# Reading the interface between a minibinder and an L,D-transpeptidase

The target is an L,D-transpeptidase from Streptomyces, possibly a single domain of the enzyme. The binding site combines strands, a short helical stretch and several loops, with a mixture of aromatic, aliphatic and charged side chains. The binder has 70 residues and three helices.

Every structure and binding effect described here is computed, not measured.

Target sequence: QRAVAAGALVFGLTAGFGGGSGDGGRPVPPAAPSTRSAAPDATVDLAARTLTVGDRRLPVSSGSARHPTEPGRMTVVAKHRTKRFASESVGLGKEYDVTLPWVLELRGPDGATTYVVAMTYAERAPGRQDTTRGWIGLRSADARWLYGRLARGSVLSVEGRAPGTPATPR

Starting binder: GIFSFDSKDEDTMVNQLLAFLMISADTDENLLEKIRIGKLFYSLVKDSKKRKQIKKAIKEAKREYREQQQ

Folding the sequences together gives this model.
Amino acid sequence: QRAVAAGALVFGLTAGFGGGSGDGGRPVPPAAPSTRSAAPDATVDLAARTLTVGDRRLPVSSGSARHPTEPGRMTVVAKHRTKRFASESVGLGKEYDVTLPWVLELRGPDGATTYVVAMTYAERAPGRQDTTRGWIGLRSADARWLYGRLARGSVLSVEGRAPGTPATPR
Amino acid sequence: GIFSFDSKDEDTMVNQLLAFLMISADTDENLLEKIRIGKLFYSLVKDSKKRKQIKKAIKEAKREYREQQQ
């Protein structure tokens, strides 16, 4: 729980929208949060551009070659029905705000933060192009579904390497 | 390109545009699309704060495009 007051560099308020996942009173079974050696609750295969949960396979748009999504075992540390992103908070160095719904905030093994997001602006990219700056993008309906399926503590394993992404580090 | 939107109100349309301009990483084709669509929306959007945001995003896309040509 590090110093993420910086994560609140949102310079405006946006009224939240986008249906509720767990309207407080509806119990949603969490994924088995304490199974350290068990299978993850979701697996992202970067090469295949898919996210798999149980029997469901969802198309994924991950980081481009210049901004590859890092593999690793990620933990859901927060869920945001609507989250405001300032460009600075996503490493772009510009100050403007956007909002995205159905956001899962992930923590990687090195403590870095990334996200699963609904690609409201590019619904055809998942499964077809890796166009993000490192987070995991889903079609909006799929992001909503996943948001209702996973809980804080759920484990998402990111595996492989996106098509066309060289092994060259930056 | 990959940009999509279907909103009827200006605030939602601008949010989707800014999300595309800010968040999509960039092939040359996407950068050119960002510049083209950004300029179009800049000419149509009335709110000065939103226009400023769009203009900044266009400038960044142009910068990235130039850097990729090197």

Each variant makes substitutions in the binder and is compared with the parent sequence, the best design up to that point.

## Variant 1

The substitutions are G1->H, N15->D and F20->R. G1's backbone hydrogen-bonds to target R124, while in helix 1, N15 hydrogen-bonds to target T99 and F20 rests against target Y121. Does binding survive intact?

Result: No, predicted binding weakens sharply, and no reliable pose emerges. Trading an aromatic contact for a charge may contribute, but the three effects cannot be separated.

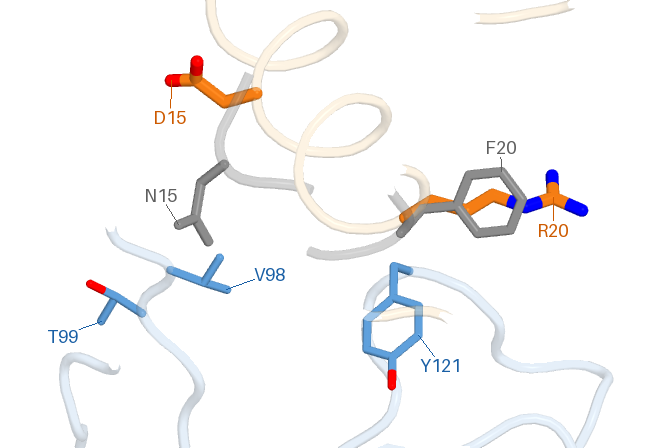
N15->D and F20->R are shown with target V98, T99 and Y121, with old side chains gray, new ones orange and target residues blue. Only one of the repeated predictions is pictured each time, with dashes for its possible hydrogen bonds; the description keeps to bonds found in a majority of the models.

## Variant 2

Q16 in helix 1 hydrogen-bonds to the backbone of target T120. In helix 3, E64 has no lasting contact and Q68 leans on target R66. If Q16->L, E64->M and Q68->H were the only differences, would binding remain the same?

Result: No, it is predicted to decrease greatly, leaving the pose uncertain. Leucine cannot make Q16's hydrogen bond, which is one possible cause.

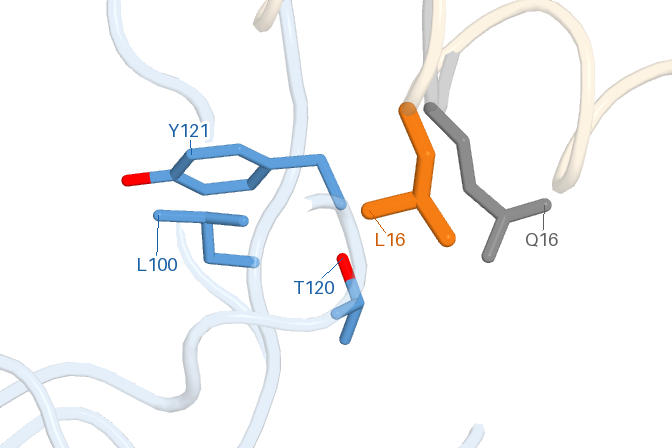
Q16->L appears with target L100, T120 and Y121, the variant overlaid on the parent's pose.

## Variant 3

In the loop after helix 1, A25 touches and pairs backbones with target T131, and D26 forms a salt bridge with target R133. E60 in helix 3 has no stable partner. Should the combination A25->I, D26->N and E60->K be avoided?

Result: Not necessarily; it is about neutral in the model, and the parent sequence stays. I25 keeps T131 and adds target S64, N26 loses the salt bridge, and K60 grazes target L92. Gains and losses may cancel.

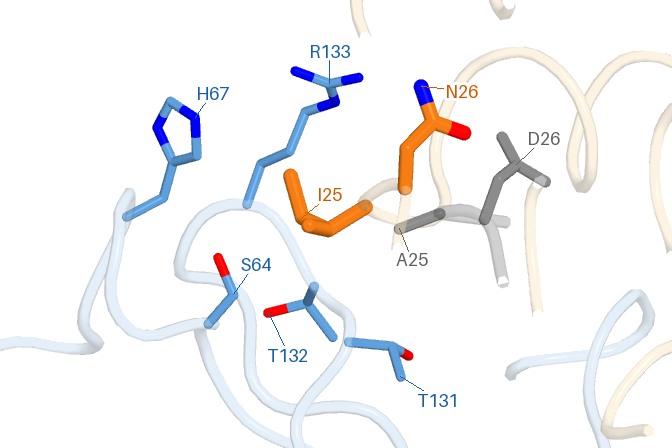
A25->I and D26->N are shown with target S64, T131 and R133.

## Variant 4

I2, near the N-terminus, contacts target A122 and T131. I23 in helix 1 nestles among target L100, Y121 and W135, while E64 holds nothing. Do I2->T, I23->Y and E64->Q cost us anything?

Result: Yes, predicted binding falls, with no dependable pose. Tyrosine may be too bulky for I23's hydrophobic niche, though it is not tested alone.

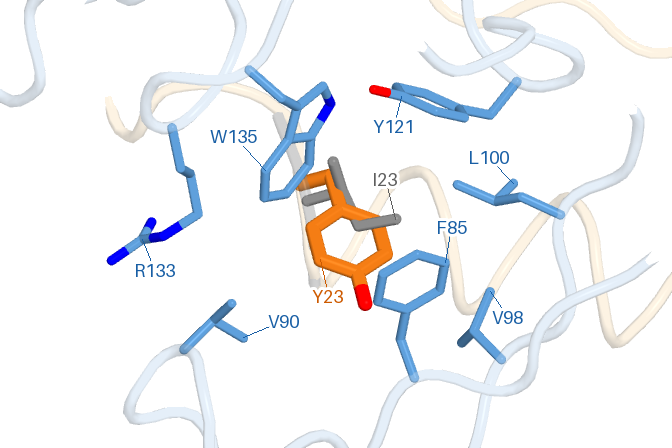
I23->Y is shown with target residues including L100, Y121 and W135.

## Variant 5

S4, in the N-terminal loop, hydrogen-bonds to the backbone of target Y121 and E123. D26 pairs with target R133, and E64 has no partner. Is binding impaired by S4->P, D26->L and E64->L?

Result: Yes, the model has it severely impaired and cannot settle on a pose. Proline lacks both a backbone NH and serine's hydroxyl, and leucine cannot form a salt bridge; either could matter.

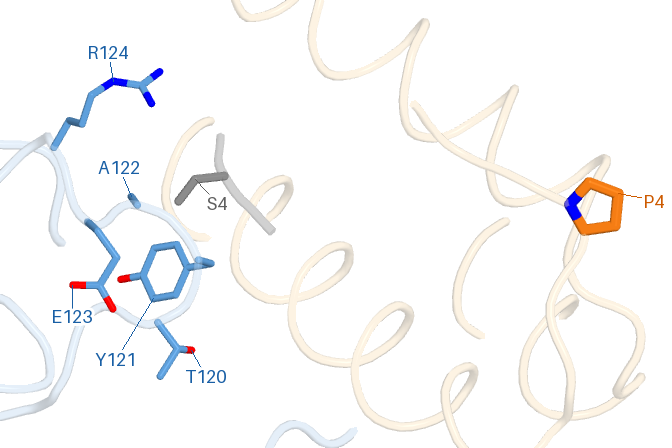
S4->P appears with target Y121, A122 and E123, the variant overlaid on the parent's pose.

## Variant 6

A19 in helix 1 lies against target Y121. True or false: A19->R strengthens binding.

Result: False; predicted binding gets much weaker, and no convincing pose remains. A long, charged side chain probably cannot fit where a methyl group meets the target.

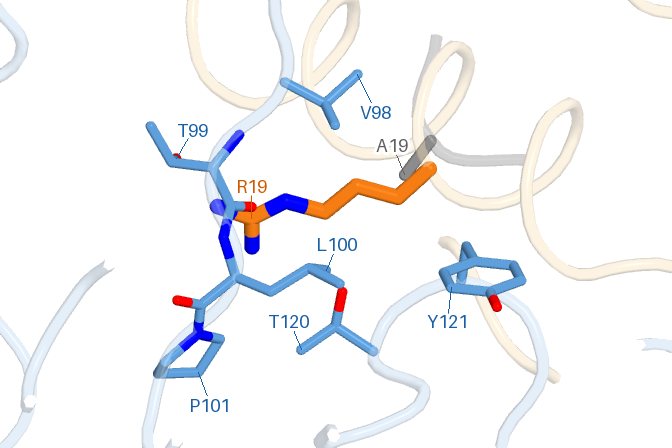
A19->R appears with target V98, L100 and Y121, the variant overlaid on the parent's pose.

## Variant 7

E64 in helix 3 makes no persistent contact with the target. Does binding survive E64->T intact?

Result: Yes, and the prediction improves greatly, making this the parent sequence. T64 has no lasting contact either, so the effect is presumably indirect. Elsewhere, binder F3 now meets target Y121, binder L18 meets target V98, and binder L21's backbone bonds to target R133.

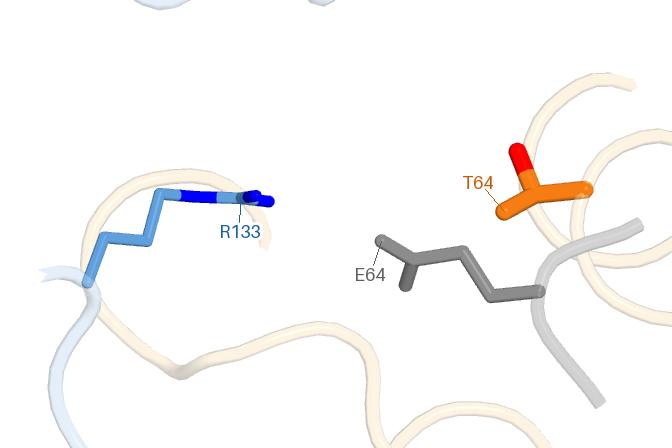
E64->T is shown with target R133.

## Variant 8

F20 rests on target Y121. In helix 2, K34 sits near the like-charged target R133, and I37 has no steady partner. If F20->Y, K34->F and I37->F were the only differences, would binding remain the same?

Result: No, predicted binding increases, and all three are carried forward. Y20 keeps the ring contact, neither new phenylalanine holds the target, and binder S24 gains a hydrogen bond to Y121. Relief of charge repulsion is a plausible contributor.

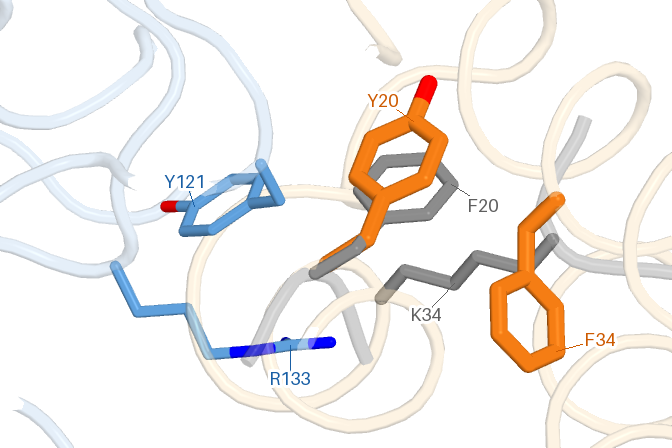
F20->Y and K34->F are shown with target Y121 and R133.

## Variant 9

F3, in the N-terminal loop, lies against target Y121. Should F3->M be avoided?

Result: Yes, modelled binding drops. M3 only brushes Y121, suggesting that a flexible chain is a poor replacement for the flat ring.

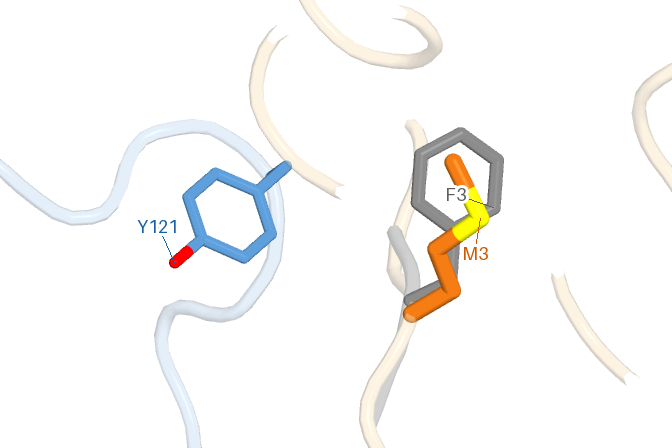
F3->M is shown with target Y121.

## Variant 10

Y20 in helix 1 contacts target Y121. Does reverting it, Y20->F, cost us anything?

Result: No cost; predicted binding holds about level, and the parent sequence keeps Y20. F20 makes the same contact. The hydroxyl seems dispensable, so variant 8's gain more likely comes from helix 2.

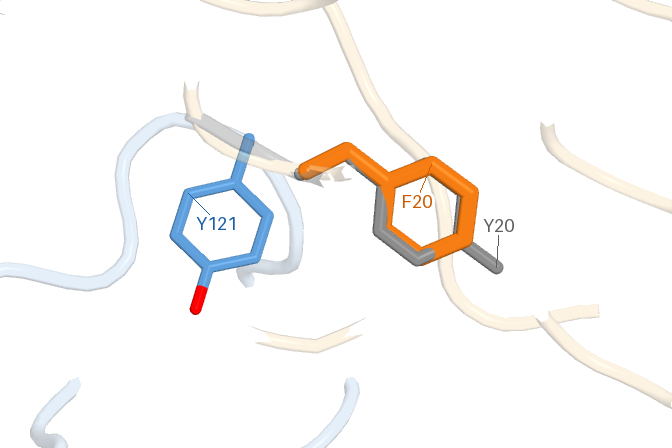
Y20->F is shown with target Y121.

## Variant 11

F3 and Y20 both touch target Y121, while Q68 lies against target R66 and hydrogen-bonds to it. Is binding impaired by F3->M, Y20->F and Q68->R together?

Result: Yes, the prediction is worse. F20 retains Y121, but M3 again only skims it. R68 loses the hydrogen bond and brings positive charge near target R66 and R133. That looks unfavorable, although F3->M alone could account for the decline.

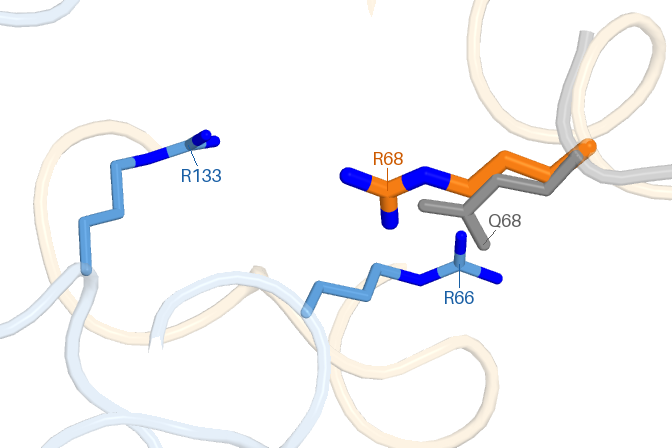
Q68->R is shown with target R66 and R133.

## Variant 12

F41 and S43 in helix 2 have no regular target contacts, and Q68 touches and hydrogen-bonds to target R66. True or false: F41->I, S43->G and Q68->W together strengthen binding.

Result: True, computed binding improves, and this becomes the parent sequence. I41 and G43 remain without partners, while W68 lies against R66 without the hydrogen bond. Binder G1 also regains target R124. An indole ring suits arginine's flat, cationic group, but the credit cannot be assigned to one substitution.

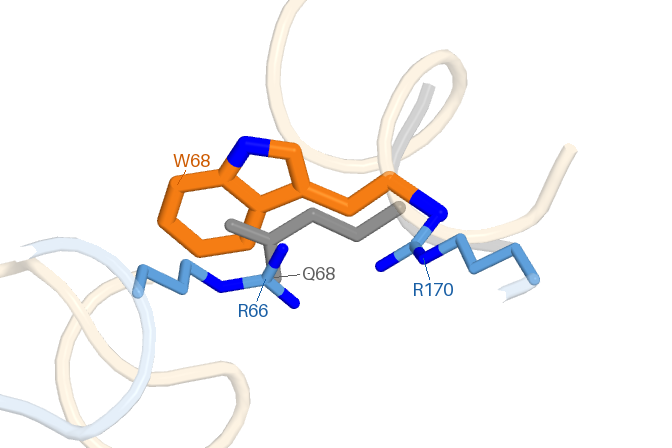
Q68->W is shown with target R66 and R170.

## Variant 13

In helix 1, N15 touches target V98 and bonds to the backbone of target T99, and Y20 contacts target Y121. L21 touches target Y96, and its backbone bonds to target R133. Does binding survive N15->H, Y20->W and L21->V intact?

Result: No, it is predicted to weaken greatly. W20 keeps Y121 and adds target A122, but H15 loses its hydrogen bond and V21 exchanges both partners for target L92. The helix may sit less well, for reasons these substitutions could share.

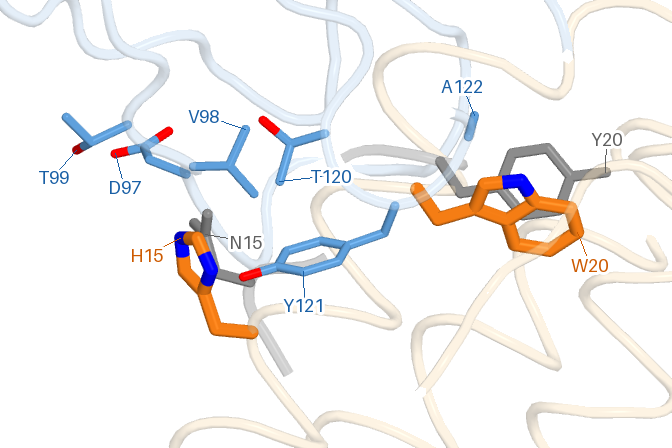
N15->H and Y20->W are shown with target V98, T99, Y121 and A122.

## Variant 14

S24, at the end of helix 1, hydrogen-bonds to target Y121 and touches both it and target T131. If S24->F were the only difference, would binding remain the same?

Result: No, the model shows a steep decrease. F24 reaches target L100, V117 and M119, but the bond to Y121 disappears, and binder A19 and Q16 lose contacts with target Y121 and T120, respectively. The large ring probably displaces the helix, outweighing its new hydrophobic contacts.

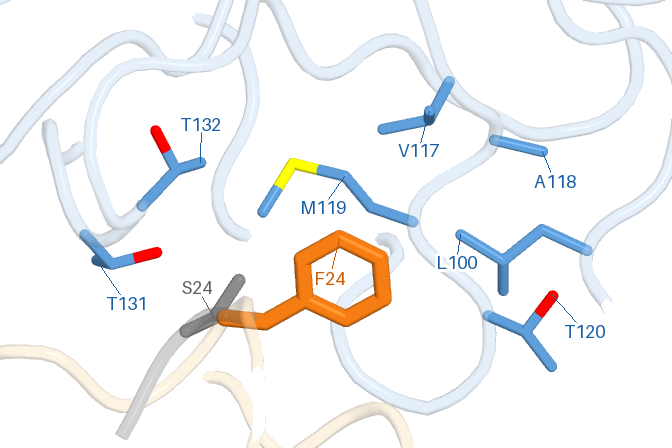
S24->F is shown with target L100, V117, M119 and T131.

## Variant 15

The parent sequence still has F3 against target Y121. Should F3->R be avoided?

Result: Yes, predicted binding drops. R3 finds no stable partner, and neighboring G1 and I2 shed target contacts. The phenyl ring may help position the whole N-terminal loop.

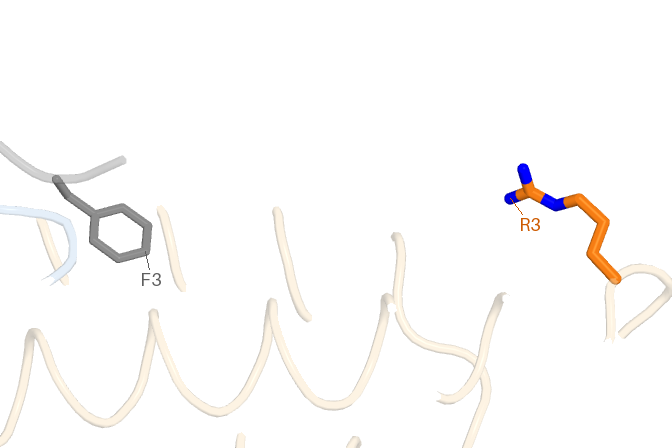
F3->R is shown with the parent overlaid on the new pose, and no target residue is near enough to draw.

## Variant 16

F3->Y adds a hydroxyl to that same ring beside target Y121. Does it cost us anything?

Result: Yes, a great deal of predicted binding is lost. Y3 has no lasting contact, and binder G1 and Q16 lose their hydrogen bonds to the target. Aromaticity alone seems insufficient here, though the contacts do not explain why the penalty is so large.

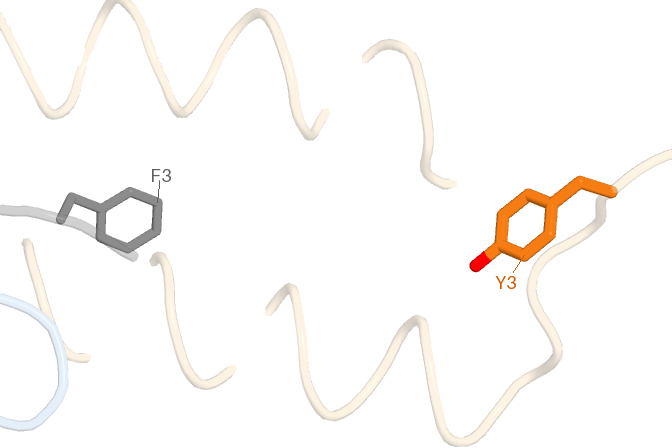
F3->Y is shown with the parent overlaid on the new pose, and no target residue is near enough to draw.

## Variant 17

T27, in the loop after helix 1, lightly touches target S64 and R66. Is binding impaired by T27->V?

Result: Yes, the prediction declines. V27 also grazes target Q129, D130 and T131, while binder I2 loses Q129 and T131. Threonine and valine are similar in shape, so the hydroxyl may suit these polar surroundings better.

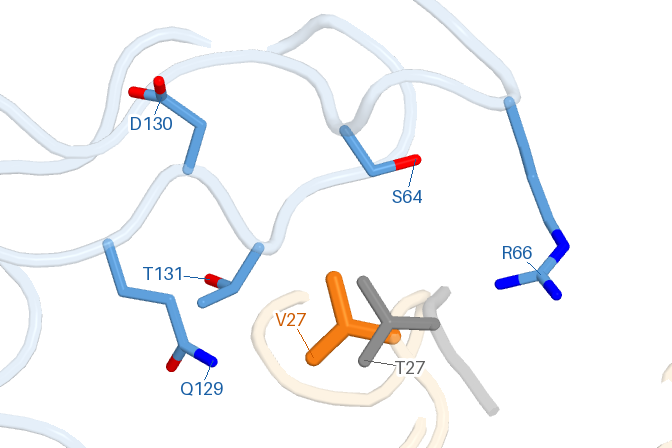
T27->V is shown with target S64, R66, Q129, D130 and T131.

## The resulting design

Variant 12 is the best overall, with a confidently modelled interface and far better predicted binding than the start. It carries F20->Y, K34->F, I37->F, F41->I, S43->G, E64->T and Q68->W.

Final binder: GIFSFDSKDEDTMVNQLLAYLMISADTDENLLEFIRFGKLIYGLVKDSKKRKQIKKAIKEAKRTYREWQQ

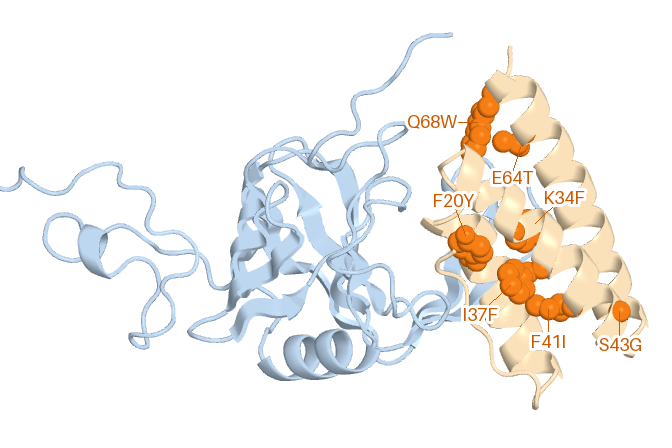
The final complex has the target in pale blue and the binder in pale orange, with side chains that differ from the start as orange spheres.

## What this target wants

The predictions favor an interface built on helix 1 and the N-terminal loop, gathered around target Y121. That ring is best served by phenylalanine at binder position 3, a small alanine at 19, phenylalanine or tyrosine at 20, and a small hydrogen-bonding serine at 24.

Binder L18, L21, M22 and I23 supply hydrophobic contacts across target F85, Y96, V98, L100 and W135, although none is tested alone. Binder S4, N15 and Q16 hydrogen-bond to the target's backbone at Y121, T99 and T120.

Near target R66 and R133, the favored design offers acidic D26 and D28, polar T27 and aromatic W68, though D26's salt bridge can be lost without net cost in one combination. Threonine at binder position 64 gives a large predicted gain without a steady contact of its own.

The predictions argue against bulk at binder positions 19 and 24, methionine, arginine or tyrosine at 3, and valine at 27. More tentatively, they discourage positive charge facing the target's arginines and the removal of side chains that bond to its backbone.